# Minibinder variants against the acetylase RimI-like enzyme

The target was the ribosomal protein S18 acetylase RimI-like enzyme.

Target sequence: MNNATRAKASAVSIRPATVDDAPLLMNAIVGLAEHIGEADGVACTEADLRQFGFGDNPAYEAVIAEADQEFVGMCLFFPIFSTWYGRPGVFVQDLYVDQHFRSLGIGELLLRHVARLSREKGGVYMRLAVDEHNERAHPFYTGLGFAWTHDQRSYIAGGRTFAALCEAIGERT

Starting binder sequence: FNAKPETMKEYKEYAFEMLPTVNAKDITEIEHTLLTDDDTGDEYYLFDFLMKDGVIHYVRVYQN

Predicted complex (target, then binder):
Amino acid sequence: MNNATRAKASAVSIRPATVDDAPLLMNAIVGLAEHIGEADGVACTEADLRQFGFGDNPAYEAVIAEADQEFVGMCLFFPIFSTWYGRPGVFVQDLYVDQHFRSLGIGELLLRHVARLSREKGGVYMRLAVDEHNERAHPFYTGLGFAWTHDQRSYIAGGRTFAALCEAIGERT
Amino acid sequence: FNAKPETMKEYKEYAFEMLPTVNAKDITEIEHTLLTDDDTGDEYYLFDFLMKDGVIHYVRVYQN
Repeated sequence: MNNATRAKASAVSIRPATVDDAPLLMNAIVGLAEHIGEADGVACTEADLRQFGFGDNPAYEAVIAEADQEFVGMCLFFPIFSTWYGRPGVFVQDLYVDQHFRSLGIGELLLRHVARLSREKGGVYMRLAVDEHNERAHPFYTGLGFAWTHDQRSYIAGGRTFAALCEAIGERT
Repeated sequence: FNAKPETMKEYKEYAFEMLPTVNAKDITEIEHTLLTDDDTGDEYYLFDFLMKDGVIHYVRVYQN
């Protein structure tokens, strides 16, 4: 039987996260880390999400996707700025879609929603990084028109190295 | 008697029926984009219902 002419509709709602969503955000972050075999490396806690995501000067923002009032995904992001464009943009830190809803285009809806939020603030671009071994993510992003930027190395100073950078030279004994 | 939508007004009304808990007075803007389903080649409208409280409801409606 040919169903090509039958009308079909679905609804997904995307809203700002609130502090009470910290458990949902935490579960999504752990789920992403488990997908790539790195769950043991997640030091972030619900308390950290509450402390640094909600208040006067949040370090990150997040949106929640729901279908039939059930959690189906989220996007955690933060603002960035480009000295080449002279314009803000957005960095997507985490993009999570519940495995039972992955065929419904929710990831794209979340990215479109976040891009719209950035545009309202003058944003003109979106950046993200994907684990090299996440085979499904590459065609998803290239299908949306993202370009891979090959020419960068990412450096980090954490722990004792960061602490040392914060110390004045005369404080060493 | 359930006619398939043929006009943009009818598509929008059909999309809004998928949001039974939404009060029309709380909608600030309705936008739409015509997209193509990669699998079937069928066209559909993606309706965005922008709410006063910052929520957006996304409703996908396939054409006949």

All structures and changes in binding described here were computed predictions, and none was measured in the lab.

1. A3G, in the binder's N-terminal loop, was predicted to bind much better than the starting design. A3 had made no lasting contact, whereas G3 formed a backbone-to-backbone hydrogen bond with target A7, and neighboring binder K4 settled against target T5. Glycine's flexibility and lack of a side chain may have let the two loops lie closer together. This variant became the baseline.

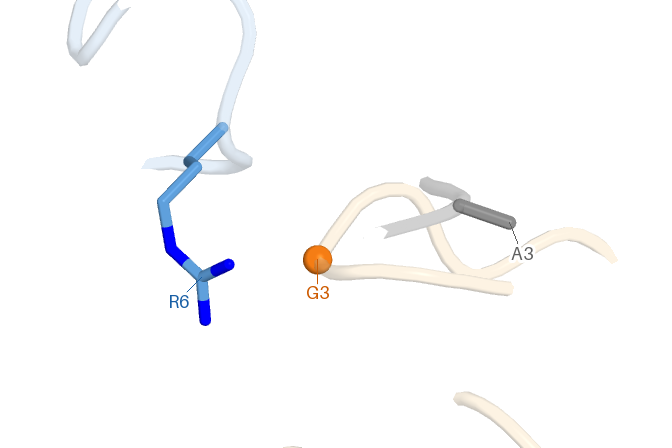
A3G near target R6, with the old binder overlaid on the new pose, the old side chain in gray, the new residue in orange and target residues in blue. Only one of the repeated predictions is pictured each time, with dashes for its possible hydrogen bonds; a bond that most other predictions lack is treated as absent in the text.

2. D38R, in another binder loop, improved predicted binding. The aspartate had not engaged the target, but the arginine lay against target L144 and hydrogen-bonded to the backbone of G143 in the same helix. Its greater reach probably helped, as may the removal of a negative charge near target E108. The replacement was carried forward.

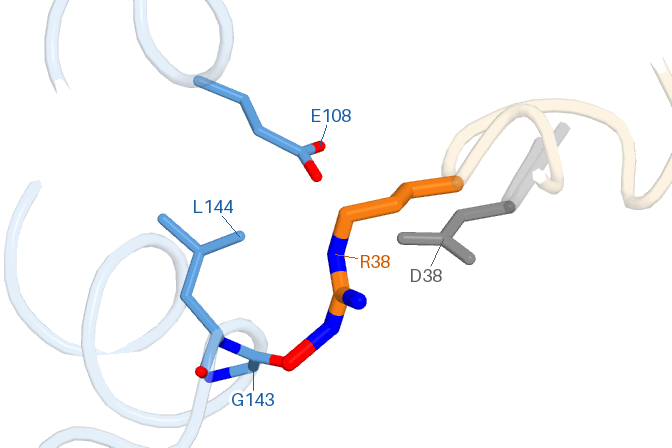
D38R with target E108, G143 and L144.

3. Y14E, in the binder's first helix, lowered predicted affinity. The tyrosine had rested against target R6 and A7 and hydrogen-bonded to the A7 backbone, and glutamate kept none of this. Binder G3 and Y62 also lost their backbone bonds to the target, and binder M18 left target A9. New links from binder D37 to target R6 and from binder R60 to the target A9 backbone did not compensate. The tyrosine seemed to help position the target's N-terminal loop, and it stayed in the baseline.

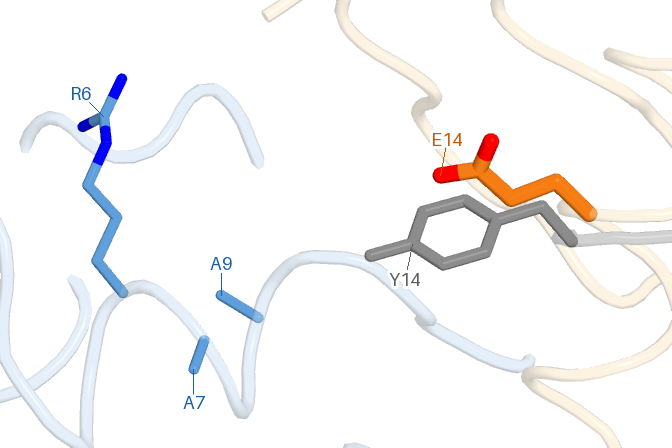
Y14E beside target R6, A7 and A9.

4. The loop replacements R38K and D39E, combined with R60G in the third strand, were predicted to bind worse. K38 gave up the contacts with target G143 and L144 and only grazed E108, while E39 gained a salt bridge to target R102. G60 kept the backbone bond to target S10, but binder G3 lost its bond to target A7 and binder L46 came off target L109. The loss could not be assigned to one replacement, and none was kept.

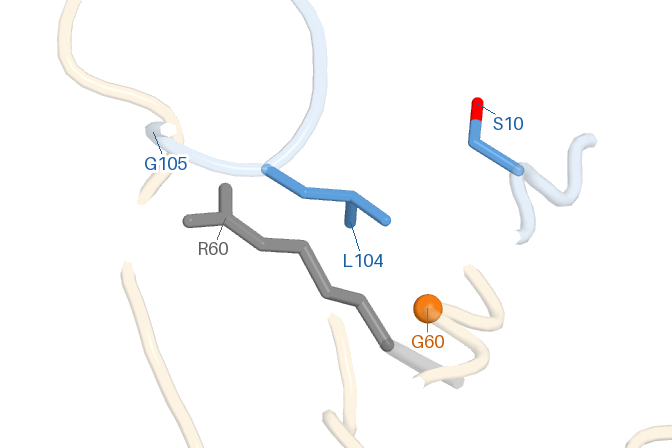
R60G with target S10, L104 and G105.

5. M18Q in the first helix, D48M in the second strand and I56V in the third together raised predicted affinity. Q18 still sat against target A9, and V56 preserved both the backbone bond to target I14 and the contact with target H113. M48 exchanged a salt bridge to target R116 for only a glancing contact. These contacts did not explain the gain, although they suggested that this salt bridge was dispensable. All three replacements entered the baseline.

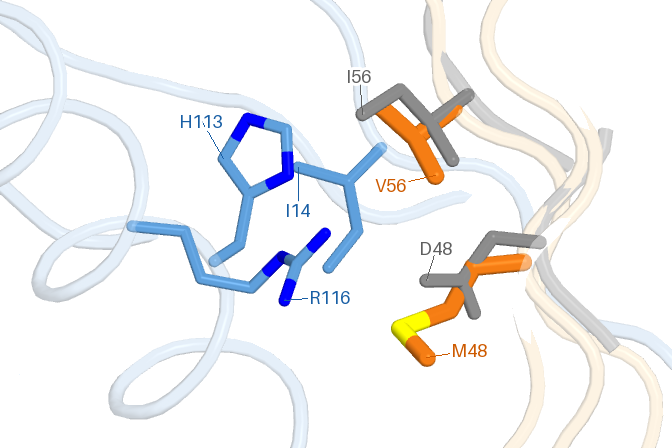
I56V and D48M with target I14, H113 and R116.

6. With three loop replacements, R38I, D39Y and N64F, predicted binding was greatly reduced. Each new side chain found a partner: I38 met target F140 and L144, Y39 met target S103, and F64 met target T5 and K8. However, binder G3 and Y14 lost their hydrogen bonds to target A7, and binder K4 left target T5. The added nonpolar contact apparently counted for less than the disturbed hold on that loop. The baseline was retained.

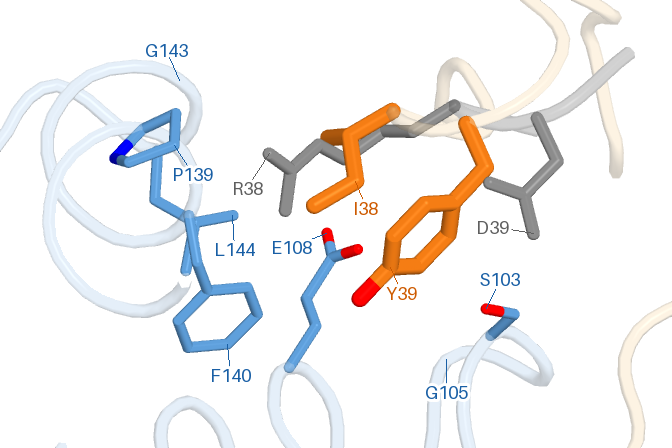
R38I and D39Y among target S103, E108, F140, G143 and L144.

7. G3L, in the N-terminal loop, was predicted to bind worse. Leucine kept the backbone bond to target A7 and added contacts with target T5 and R6, but the baseline's salt bridge between binder E17 and target R6 disappeared. The larger side chain may have steered R6 away from its charged partner, so the backbone bond alone did not account for glycine's advantage. G3 remained.

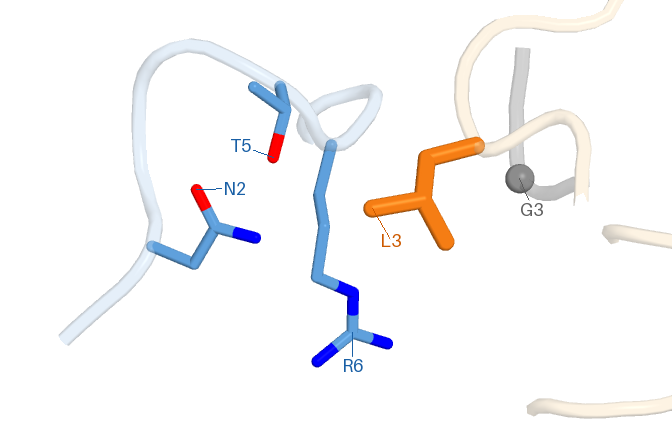
G3L next to target N2, T5 and R6.

8. Y58F, in the middle of the third strand, reduced predicted binding. Phenylalanine maintained the backbone bond to target V12 and the nonpolar contacts with target I14 and L109, but it neither hydrogen-bonded to target H113 nor lay against it. Since the two residues differ only by a hydroxyl, this pointed to a useful polar interaction at the edge of a hydrophobic patch. The baseline kept Y58.

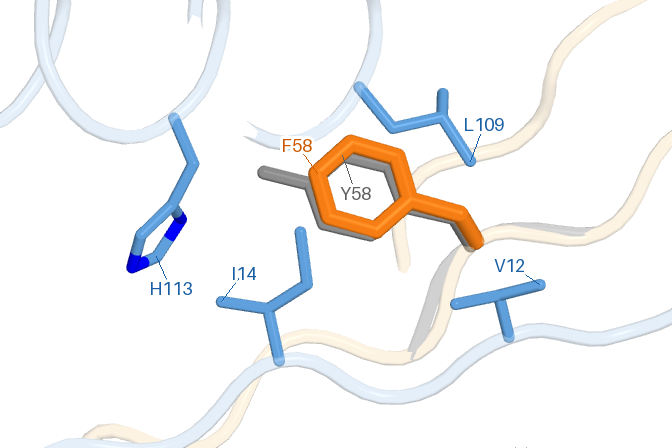
Y58F with target V12, I14, L109 and H113.

9. Predicted affinity was lower with Y62L, near the end of the third strand. Like tyrosine, leucine touched target K8 and bonded to its backbone. The differences lay nearby, where binder G3 lost its bond to target A7 and binder Y14 picked up target A9. The aromatic ring may have supported the target loop's position in a way that leucine could not. The replacement was dropped.

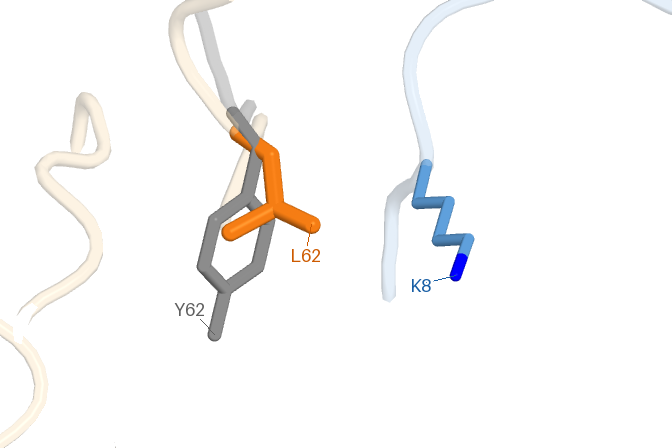
Y62L alongside target K8.

10. Y14A in the first helix, V55N in the third strand and N64D at the C-terminus were together predicted to bind much worse. N55 made fuller contact with target R15, and D64, like the asparagine before it, had no stable partner. A14 no longer reached target A7, and binder G3, K4 and E17 all lost their links to the same loop. The resemblance to trial 3 made the missing tyrosine a likely contributor, though it was not isolated here. The baseline stood.

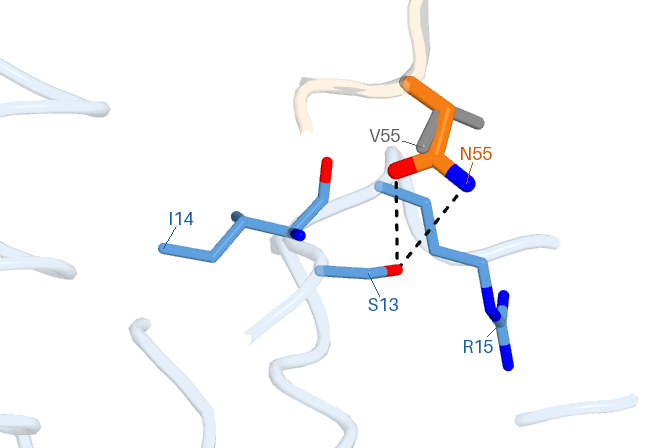
V55N with target S13, I14 and R15.

11. N64G, at the binder's C-terminus, left predicted binding essentially unchanged. Neither asparagine nor glycine held a persistent contact with the target, consistent with a chain end whose side chain contributed little. The baseline kept N64.

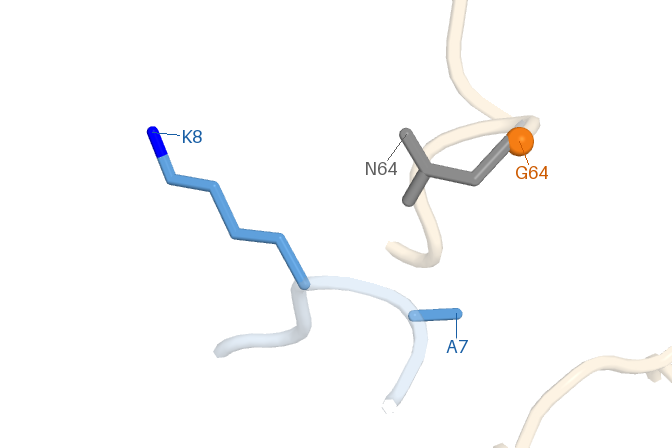
N64G in the vicinity of target A7 and K8.

12. Y58R, in the third strand, gave much lower predicted affinity. The variant could not be placed reliably on the target, so its contacts could not be read. Tyrosine had bonded to the backbone of target V12, covered target I14 and L109, and hydrogen-bonded to target H113. A flexible, charged side chain was probably a poor match for that largely hydrophobic patch, particularly with target R112 and R116 on the same helix as L109. It was not carried forward.

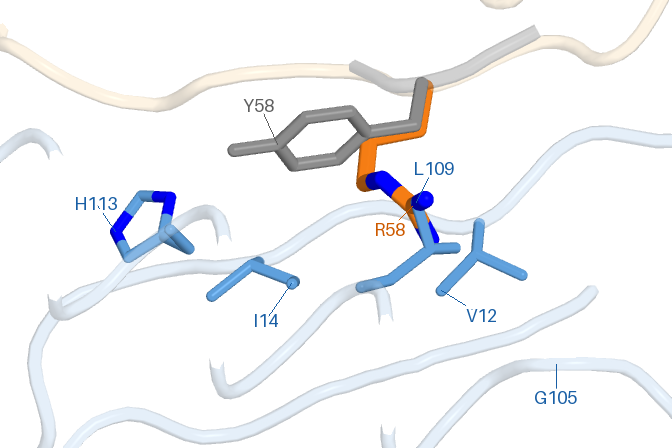
Y58R, superimposed on the baseline's pose, with target V12, I14, G105, L109 and H113.

13. The loop replacements G3I and R38D, with H57Y in the third strand, greatly reduced predicted binding. I3 lost the backbone bond to target A7, D38 left target L144 and put a negative charge near target E108, and Y57 touched target S13 without the histidine's hydrogen bond. Binder K4 and E17 also lost their partners, despite new contacts elsewhere from binder Y14, V59 and R60. Each replacement carried a plausible cost, and their shares could not be separated. All were discarded.

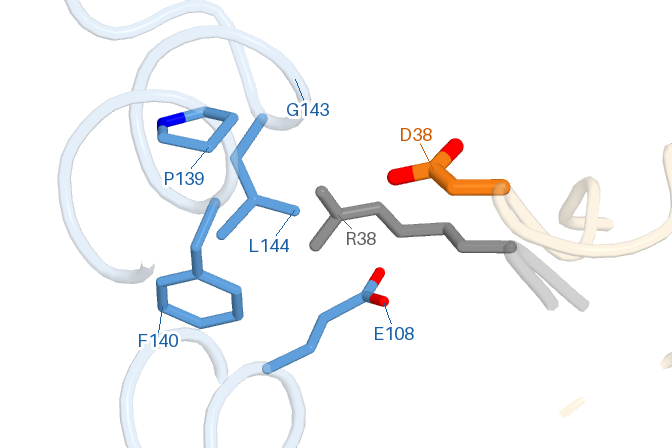
R38D with target E108, P139, F140, G143 and L144.

14. N2L in the N-terminal loop, Y14W in the first helix and R60M in the third strand were predicted to bind much worse as a set. L2 stayed unengaged, while M60 kept the backbone bond to target S10 and added side-chain contact with target S10 and L109. W14 spread over target R6, A7 and A9 but lacked tyrosine's hydrogen bond, and binder G3 and K4 lost their hold on the loop. As in trial 6, broader contact did not seem to make up for lost hydrogen bonds. The baseline did not change.

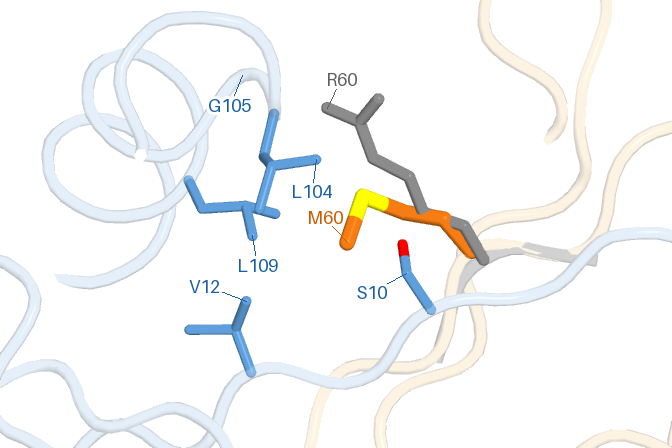
R60M among target S10, V12, L104, G105 and L109.

15. Y14F, in the first helix, lowered predicted affinity. Without the hydroxyl, the hydrogen bond to the target A7 backbone was gone, and the ring rested on target A9 instead of A7. The links from binder G3, K4 and E17 to target A7, T5 and R6, respectively, went too. This single replacement suggested that the hydroxyl helped organize the whole group of loop contacts. Y14 was retained.

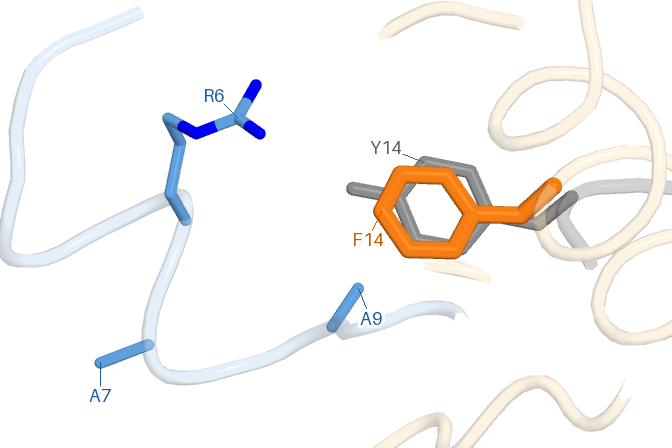
Y14F with target R6, A7 and A9.

16. Predicted binding was greatly reduced by L46P in the second strand together with Y58I and R60K in the third. No trustworthy model of the complex emerged. In the baseline, L46 had leaned on target L109 and R112, Y58 had shared L109, and R60 had paired with the target S10 backbone. Proline lacks a backbone NH and could have disrupted the binder's sheet, while isoleucine offered neither tyrosine's ring nor its hydroxyl. Neither explanation was tested alone, and the set was rejected.

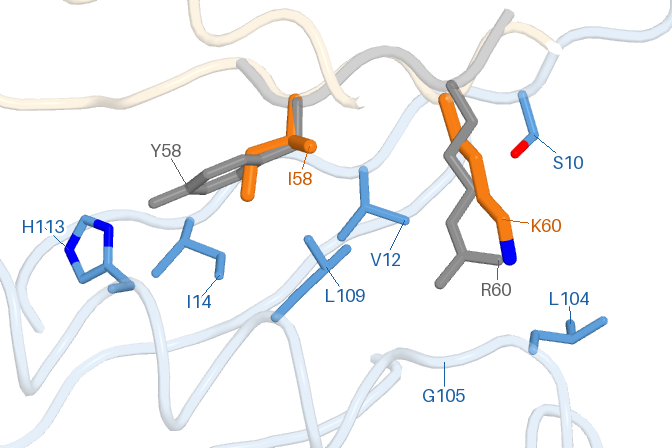
Y58I and R60K, overlaid on the baseline's pose, with target S10, V12, I14, L109 and H113.

17. N2D in the N-terminal loop, E31A in the first strand and G54I in the third gave much lower predicted affinity. The binder's position on the target was too uncertain to interpret. N2 had had no regular partner, but E31 had formed a salt bridge to target R116 that alanine could not make. G54 had only brushed target I14 and P16, and a branched side chain there might have crowded the target or strained the binder's backbone. The cause remained unresolved, and the baseline was kept.

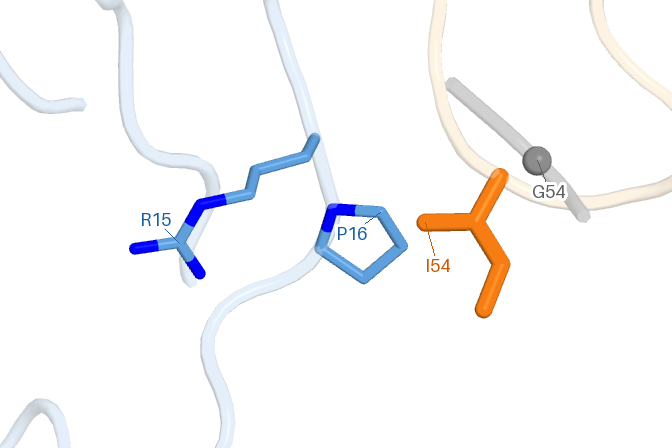
G54I, superimposed on the baseline's pose, with target R15 and P16.

18. With L35G, in the first strand, predicted binding was about the same. Leucine had lain against target R112, and glycine made no lasting contact. That interaction therefore appeared to add little, perhaps because binder L46 also contacted R112. The baseline kept L35.

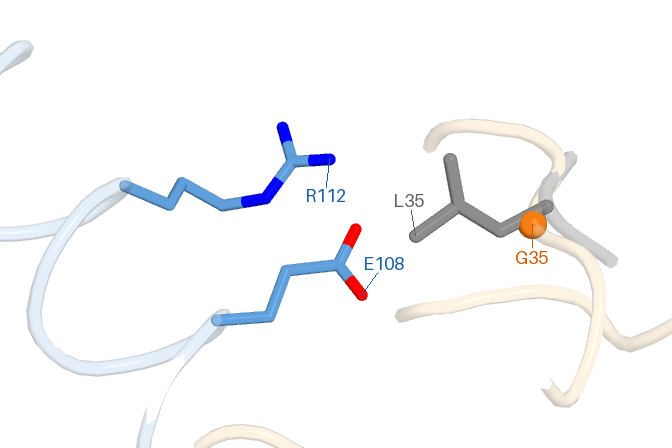
L35G near target E108 and R112.

The best design overall was the baseline established in trial 5, carrying A3G, M18Q, D38R, D48M and I56V. It was predicted to bind much better than the starting design, and its interface was modelled with confidence.

Final binder sequence: FNGKPETMKEYKEYAFEQLPTVNAKDITEIEHTLLTDRDTGDEYYLFMFLMKDGVVHYVRVYQN

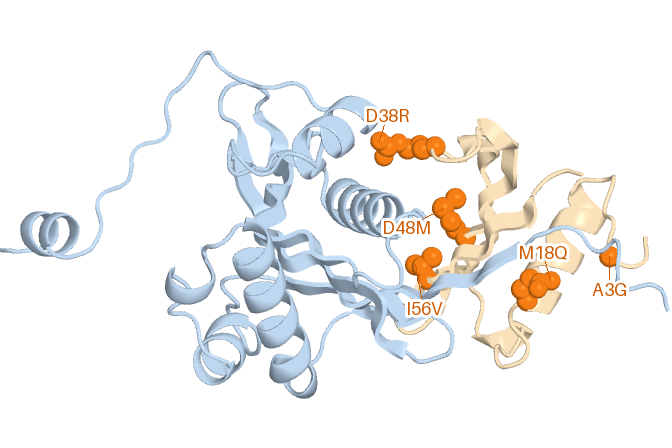
The whole final complex, with the target in pale blue, the binder in pale orange and the side chains that differ from the start as orange spheres.

The predictions favored a binder whose third strand paired with the target's backbone, through binder V56, Y58, R60 and Y62 opposite target I14, V12, S10 and K8. Tyrosine was preferred at binder position 58, with its ring on target I14 and L109 and its hydroxyl bonded to H113. Tyrosine also outperformed leucine at binder position 62. Against the target's T5 to A7 loop, the favored binder residues were glycine at 3 and tyrosine at 14, both hydrogen-bonded to the A7 backbone, with K4 and E17 supplying neighboring contacts.

Along the target's helices, arginine was favored over aspartate at binder position 38, where it reached target L144. The best design also kept binder L46 against target L109 and binder E31 paired with target R116, though neither was tested alone. Binder positions 35 and 64 tolerated glycine. The predictions argued against removing the hydroxyl from binder Y14 or Y58, placing a charge at either position, or adding bulk at position 3. Variants that gained nonpolar contact while losing hydrogen bonds to the target's N-terminal loop were consistently predicted to bind worse.